A minibinder against Vogesella LptA

The target is the lipopolysaccharide transport periplasmic protein LptA from Vogesella.

Target sequence: MHHRLLLALLLSATAPAALAEKADSSKPIEVNADSAALDQKQGVNVFEGNVVITQGTLSLRADKTVTTRDASGRQKLVATGNPVHFRQKLDGQTEYVDGRAARVDYDSASNTVILTGKAVVTRGKDMVAGELISYNTVTEVYQVKGQGATSTAPKGRVTIILQPQEKP

Starting binder: MEEKKKSPSERIKAILAYIALQIIFLAFMIFIQLNGDDGGNGADAEAMARFRALMEKFEEDLEKEKQ

Modelled complex:
């Protein structure tokens, strides 16, 4: 099925419409959950219970996801789980970009994505882990924090693993 | 042809940027596909334009990294 779709795109490549095809989101999004509450007037979508969201090779699993959009067009996404897990396969590669945390927050007003609660992000063999990982898509400022700046409980530490860059 | 080595910070940013854009993409696609486009809502058009700009910049950066 997927290969047939790719082949159809190649056959239509004689038309100058490649940018429009990217913008069309040609791959379907699929959401599975125990329950869904969609409120277009309030701009709120809630999915609860064994939430699985997929699009192509991208998948996200959570206990609950909430998306909101207010009257000014600001969007927020909150996903919670034990853990929230998302993964995507890199194009033309066998490597995955993988992430997990107890909570994922996105806020378009601040341009910030925050992973909270034993957060781990990997790309191939490279890894970033901490109790909070944040990234601002506009300023490109990031922060990785461990647990226990104010706690005496067992401490979650910051871990960063980067593979050496070698030449053949 | 010169080879570039990325600093540790640049490598971390690339990983986090990729994750962040995928999460943002999911948020936009959930909204668009489930709620539909109302048409004529200027706030929606602006948000979509900003998202497209971010995606275009990210795709350009990825292409440069593959070289």
């Amino acid at each position: 099925m997927h290969h047939r779709l790719l082949l159809a795109l190649l056959l239509s490549a004689t038309a100058p419409a490649a940018l429009a095809e990217k913008a069309d989101s040609s791959k379907p999004i699929e959401v599975n959950a125990d329950s869904a509450a969609l409120d277009q007037k309030q701009g709120v979508n809630v999915f609860e219970g064994n939430v699985v969201i997929t699009q192509g090779t991208l998948s996200l699993r959570a206990d609950k996801t909430v998306t909101t959009r207010d009257a000014s067009g600001r969007q927020k996404l909150v996903a919670t789980g034990n853990p929230v897990h998302f993964r995507q396969k890199l194009d033309g590669q066998t490597e995955y970009v993988d992430g997990r945390a107890a909570r994922v927050d996105y806020d378009s007003a601040s341009n910030t994505v925050i992973l909270t609660g034993k957060a781990v992000v990997t790309r191939g063999k490279d890894m970033v882990a901490g109790e909070l990982i944040s990234y601002n898509t506009v300023t490109e400022v990031y922060q990785v924090k461990g647990q226990g700046a104010t706690s005496t409980a067992p401490k979650g530490r910051v871990t960063i693993i980067l593979q050496p860059q070698e030449k053949p | 042809m010169e080879e570039k080595k990325k600093s540790p910070s640049e490598r971390i940013k690339a990983i986090l940027a990729y994750i962040a854009l995928q999460i943002i993409f999911l948020a936009f696609m959930i909204f668009i596909q489930l709620n539909g486009d109302d048409g004529g809502n200027g706030a929606d058009a602006e948000a979509m334009a900003r998202f497209r700009a971010l995606m275009e910049k990210f795709e350009e950066d990825l292409e440069k990294e593959k070289q």

All structures and effects described here were computed by prediction rather than measured.

As a result of the binder edits Ile30→Thr and Gln33→Met, predicted affinity was neither gained nor lost. Both sit in the first helix. Thr30 rested on target Ile53, which isoleucine had only grazed, and Met33 kept glutamine's contact with target Ile29. The starting design remained the baseline, the design to beat.

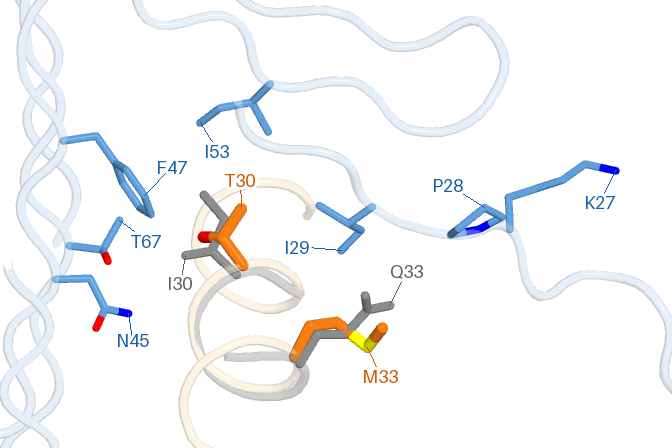
Ile30→Thr and Gln33→Met near target Ile29 and Ile53, with old side chains gray, new ones orange and target residues blue. Throughout, dashed lines are the polar contacts of just the one model drawn; the text counts only contacts that most of the models share.

Leu26→Ile with Ala27→Leu left the modelled complex about as stable as before. Ile26 added target Ile53 to its contacts with Leu58 and Leu60, while Leu27 reached beyond target Leu77 and Tyr106 to Thr67, Gln75 and Lys76. The extra contact brought no evident benefit, and neither edit was kept.

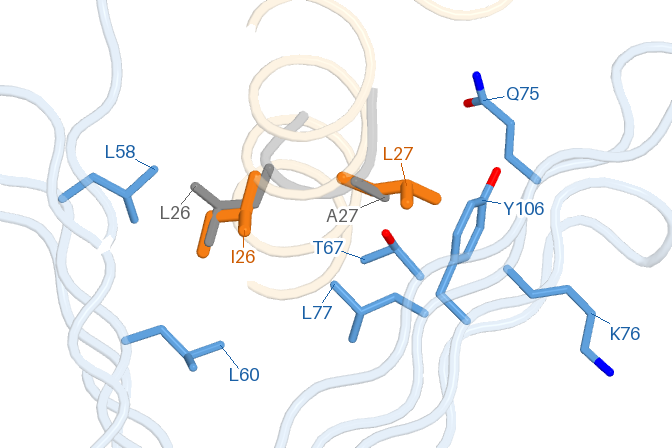
Leu26→Ile and Ala27→Leu among target Leu58, Leu60, Leu77 and Tyr106.

For the Lys6→Trp and Ala20→Leu mutant, predicted affinity fell. Lys6, in a loop, had made a backbone hydrogen bond to target Gln165, and Ala20 had lain against target Val113 and Tyr135. The mutant could not be placed reliably on the target and was dropped. Leucine may have crowded a site suited to alanine, but the tryptophan could also have been responsible.

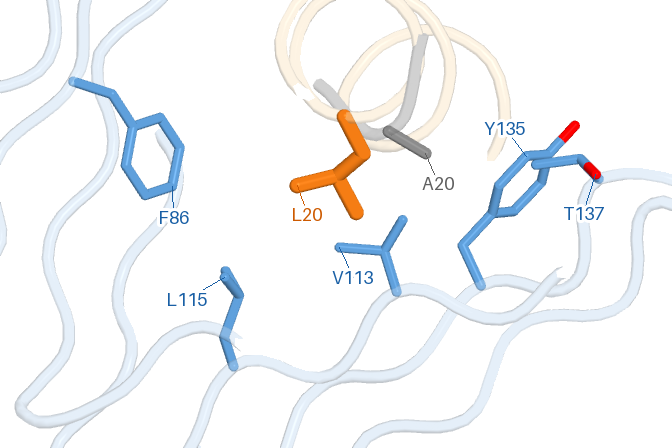
Ala20→Leu beside target Val113 and Tyr135.

With Ile12→Val and Glu65→Asp, predicted binding seemed level with the baseline, which stood. The smaller valine still reached target Val128, Tyr142 and Ile160. In the second helix, Asp65 gave up only a marginal contact with target Arg123.

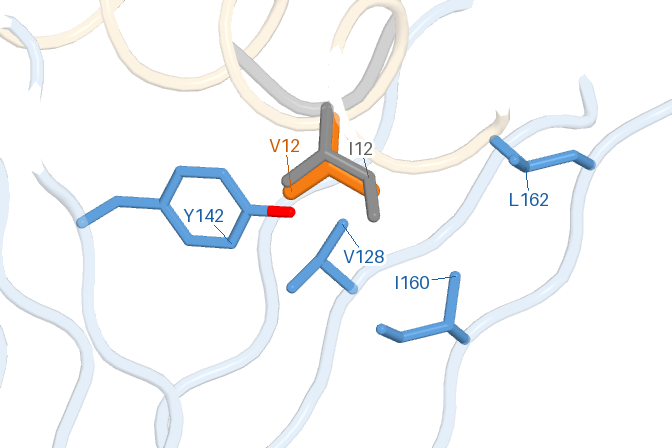
Ile12→Val against target Val128, Tyr142 and Ile160.

Lys13→Arg and Gln22→Met together strengthened predicted binding. Arg13 added target Tyr135 to lysine's contacts with Glu140 and Tyr142. Met22 lost glutamine's hydrogen bond to target Gln88, but still touched that residue and Leu58 and spread onto Phe86, Arg87 and Val97. A flexible nonpolar chain plausibly suited this largely greasy patch, although the edits were not tested separately. This mutant became the baseline.

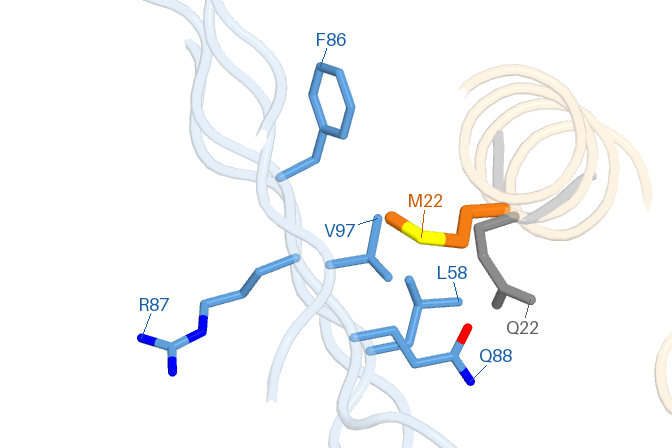
Gln22→Met among target Leu58, Phe86, Gln88 and Val97.

The mutant combining Ile12→Val and Ile19→Ala was a stronger predicted binder and replaced the baseline. Val12 preserved isoleucine's contacts. Ala19 let go of target Val97 but kept Phe86 and Val121, and binder Leu16 gained target Val128. Since Val12 had appeared in a neutral mutant earlier, less bulk at position 19 may have helped the helix settle, though the contacts alone did not establish this.

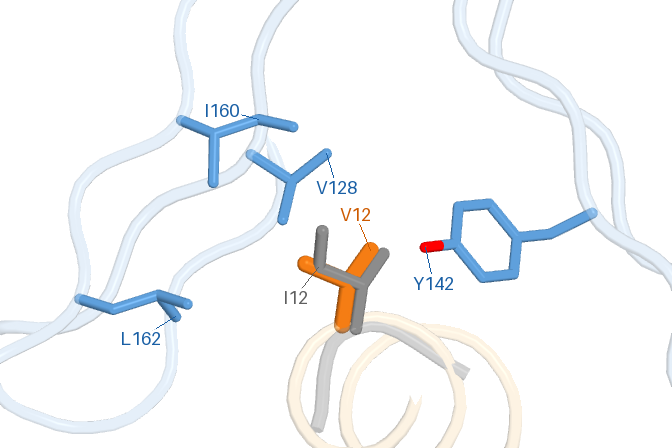
Ile12→Val beside target Val128, Tyr142, Ile160 and Leu162.

After Asp37→Glu and Ala43→Gln, computed affinity was essentially unchanged, and so was the baseline. The loop edit at position 37 removed a salt bridge to target Arg69, while Gln43, like alanine, merely brushed target Ser72 and Gly73. That salt bridge appeared dispensable.

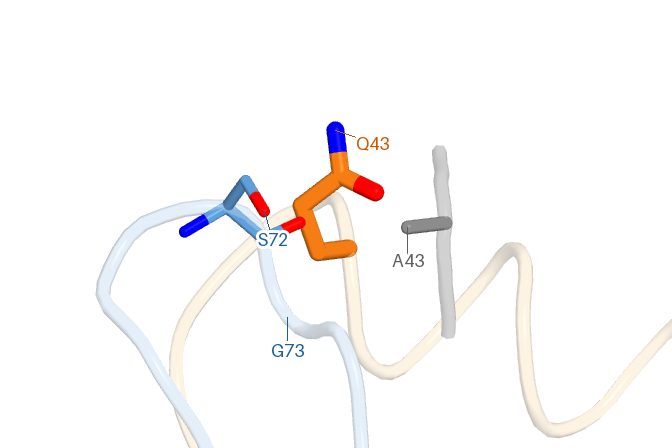
Ala43→Gln near target Ser72 and Gly73.

Val12→Ile with Leu34→Val made little difference to the predicted stability of the complex and was set aside. Position 12 again had the same partners with either residue. Toward the far end of the helix, Val34 exchanged leucine's contact with target Phe47 for one with Leu38.

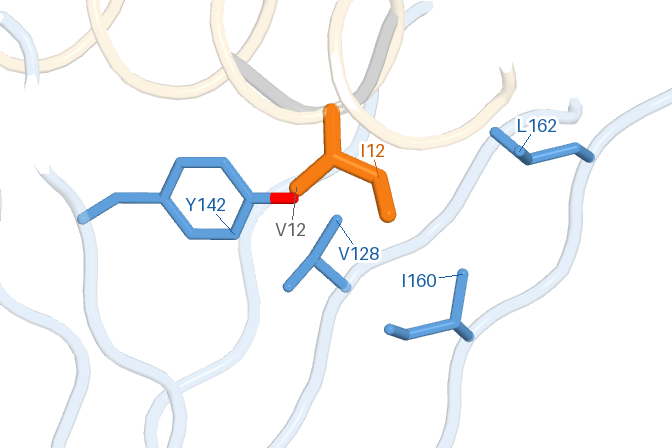
Val12→Ile against target Val128, Tyr142, Ile160 and Leu162.

For the mutant carrying Ile15→Met, Ala27→Leu and Glu63→Asn, predicted affinity rose. Where Ile15 had rested on target Arg123, the longer methionine also lay along Val121, Thr122 and Asp126 through Val128. Leu27 filled out its site as before. Glu63 had lacked a lasting partner, whereas Asn63 hydrogen-bonded to the backbone of target Asp91 and touched Gln93, and removing a negative charge near that aspartate may have helped. The binder also shifted on the target, so no single edit could be credited. All three entered the baseline.

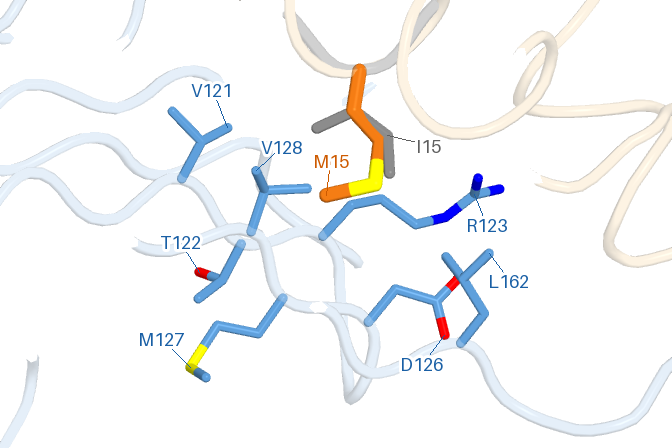
Ile15→Met along target Val121, Arg123, Asp126 and Val128.

With Leu26→Ile and Leu34→Gln, modelled binding strength matched the baseline, and neither was retained. Ile26 touched target Ile53, Leu58 and Leu60, just as leucine now did. Gln34 kept target Phe47, added Leu38, and traded a backbone hydrogen bond to Gln40 for a hydrogen bond to Asn45. This site evidently tolerated a polar residue.

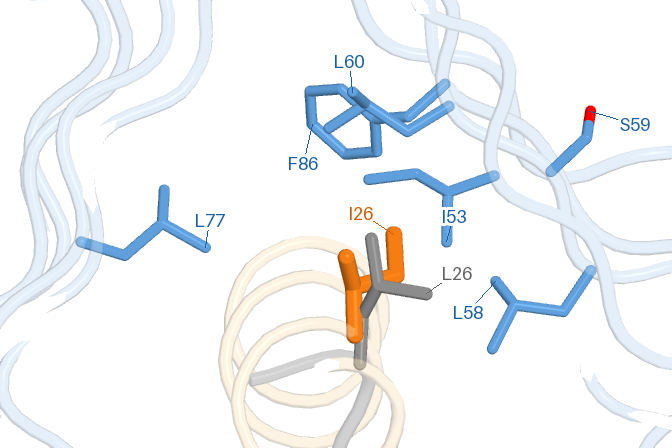
Leu26→Ile beside target Ile53, Leu58 and Leu60.

Val12→Leu and Ala49→Val weakened predicted binding and were discarded. Position 49, in the second helix, had no lasting target contact in either form. Leu12 lost target Ile160, and nearby binder Ser9 lost its hydrogen bonds to target Tyr142. Valine and isoleucine both branch at the beta carbon while leucine branches further out, so side-chain shape was a likely cause.

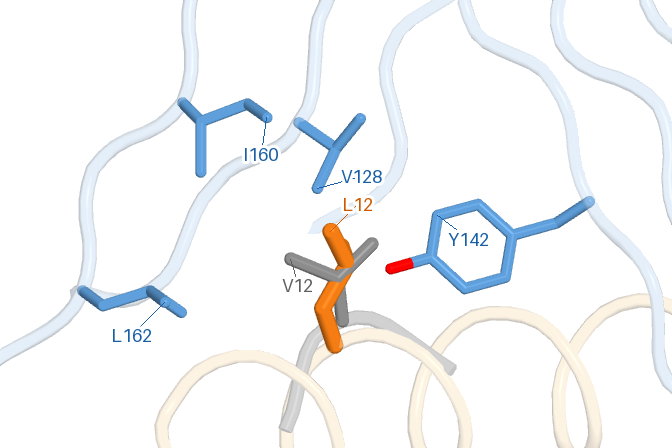
Val12→Leu near target Val128, Tyr142 and Ile160.

The Tyr18→Leu and Asp44→Glu mutant was predicted to be a weaker binder, so the baseline held. Tyrosine had spanned target Leu90 and Val97, but leucine reached only Val97. Glu44 kept the salt bridge to target Arg69 and added a hydrogen bond to Gln75, which made the missing ring the more plausible explanation.

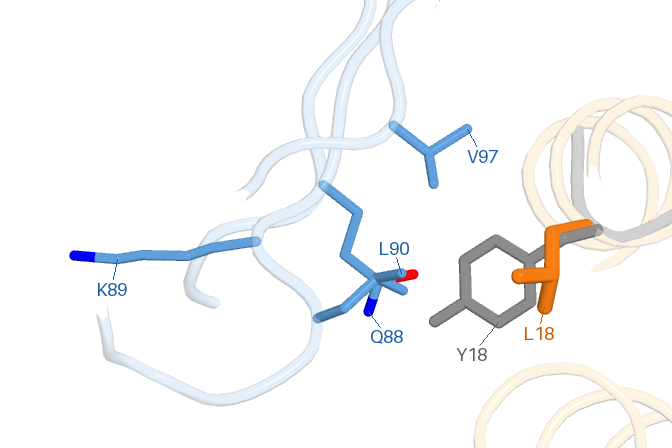
Tyr18→Leu near target Gln88, Leu90 and Val97.

Arg13→Asn and Glu59→Lys brought neither gain nor loss in predicted affinity and were not adopted. Asn13 retained arginine's contacts with target Tyr142 and the Glu140 backbone, and added a hydrogen bond to Tyr135. Glu59 had touched target Leu90 and hydrogen-bonded to the Asp91 backbone despite lying close to a like charge. Lys59 replaced all this with a salt bridge to Asp91, perhaps an even trade.

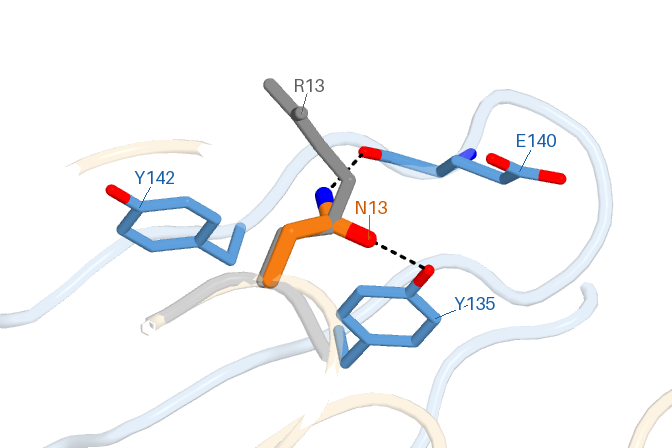
Arg13→Asn beside target Tyr135, Glu140 and Tyr142.

Ser9→Asp with Glu59→Asp destabilized the modelled complex and was rejected. Asp9 kept one hydrogen bond to target Tyr142 but lost the backbone one. The shorter Asp59 lost glutamate's contact with target Leu90 and its bond to the Asp91 backbone, yet stayed near that residue's negative charge. Uncompensated repulsion may have hurt, though either edit could have contributed.

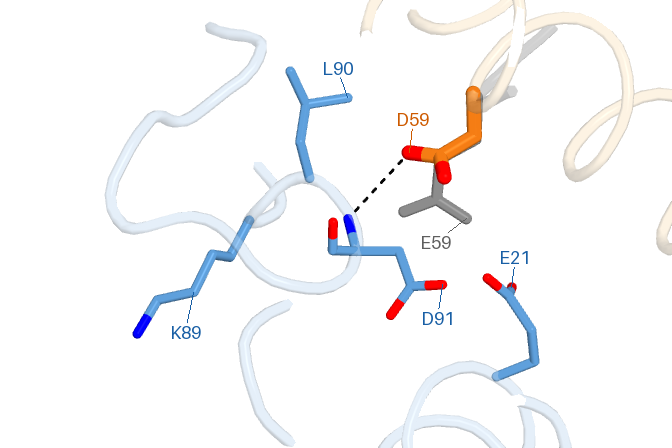
Glu59→Asp near target Leu90 and Asp91.

For the Leu26→Ile and Met55→Lys mutant, predicted affinity went up, making it the new baseline. Ile26 kept leucine's partners, while binder Met29 gained target Thr54 and Leu58. In the second helix, Lys55 hydrogen-bonded to target Gln88, which methionine had scarcely reached. Ile26 had twice appeared in neutral mutants, so the lysine was the likelier contributor, though it was never tested alone.

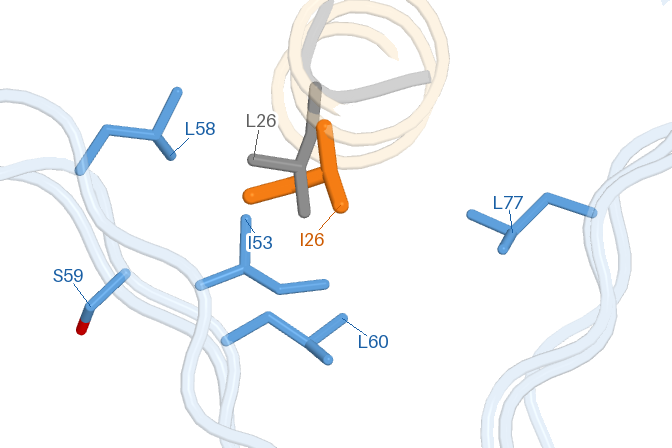
Leu26→Ile among target Ile53, Leu58 and Leu60.

With Leu16→Phe and Arg52→Glu, predicted binding was far weaker than for the baseline, which was kept. Position 52 lost only a faint contact with target Ser25. Phe16 added target Tyr135 and Val144 to leucine's partners Val121, Val128, Ile133 and Tyr142. However, binder Val12, Ala19 and Ile23 lost target Ile160, Val121 and Val113 respectively, as though the ring had propped the helix away.

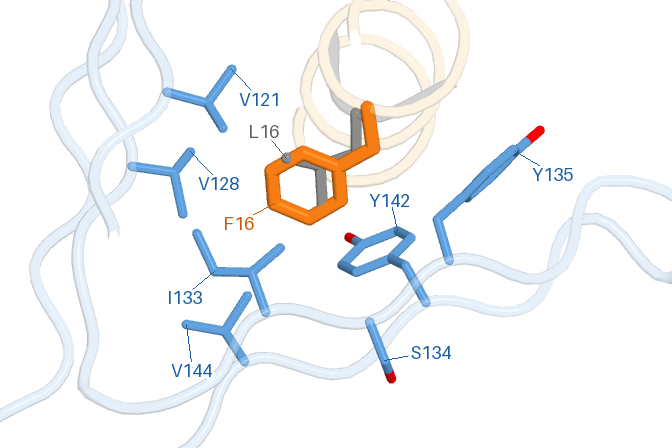
Leu16→Phe among target Val121, Val128, Ile133, Tyr135 and Tyr142.

Leu16→Phe with Gly36→Pro greatly weakened predicted binding and was also dropped. Loop position 36 made no steady target contact before or after. Phe16 gained the same partners, the same binder residues lost their contacts, and the binder moved on the target. Two such losses with different companion edits strongly suggested that phenylalanine was too bulky here.

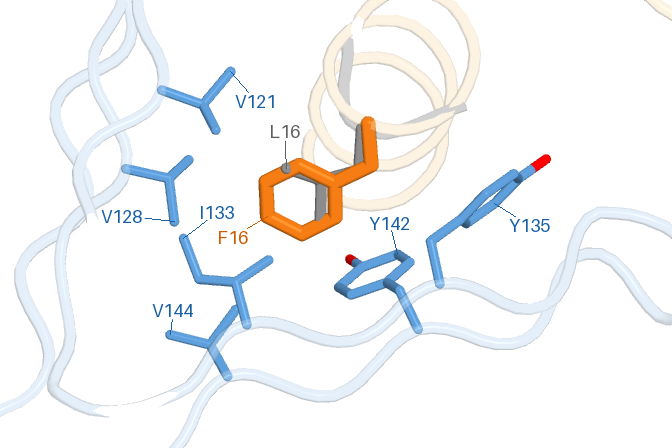
Leu16→Phe against target Ile133, Tyr135, Tyr142 and Val144.

The best design overall was the baseline set by Leu26→Ile and Met55→Lys, which also carried Val12, Arg13, Met15, Ala19, Met22, Leu27 and Asn63. It had a confidently modelled interface and was predicted to bind far better than the starting design.

Final binder: MEEKKKSPSERVRAMLAYAALMIIFILFMIFIQLNGDDGGNGADAEAMARFRALKEKFEEDLNKEKQ

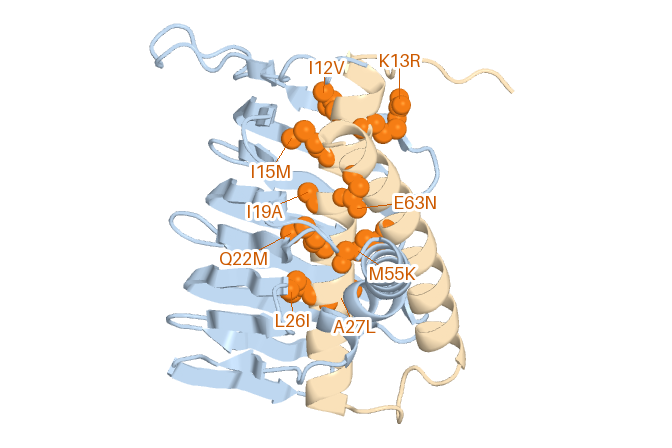
The final complex, with the target pale blue, the binder pale orange and side chains that differ from the start as orange spheres.

Against this target, the predictions favored a long first helix with nonpolar side chains sized to the strands beneath it. That meant valine or isoleucine at binder position 12 against target Val128, Tyr142 and Ile160, leucine at 16 against target Ile133, and tyrosine at 18 across target Leu90 and Val97. The best design paired small alanines at 19 and 20 with flexible methionines at 15 and 22, and placed branched aliphatic residues at 23, 24, 26 and 27 over target Phe86, Val113, Leu58 and Tyr106.

Around this core, the predictions favored polar partners: binder Ser9 for target Tyr142, and second-helix Lys55 and Asn63 for target Gln88 and the Asp91 backbone. Binder positions 13, 30, 33 and 34 seemed tolerant. The clearest thing to avoid was phenylalanine at 16. Leucine at 12, 18 or 20, tryptophan at 6 and aspartate at 9 or 59 were also suspect, though each was tested only alongside another edit.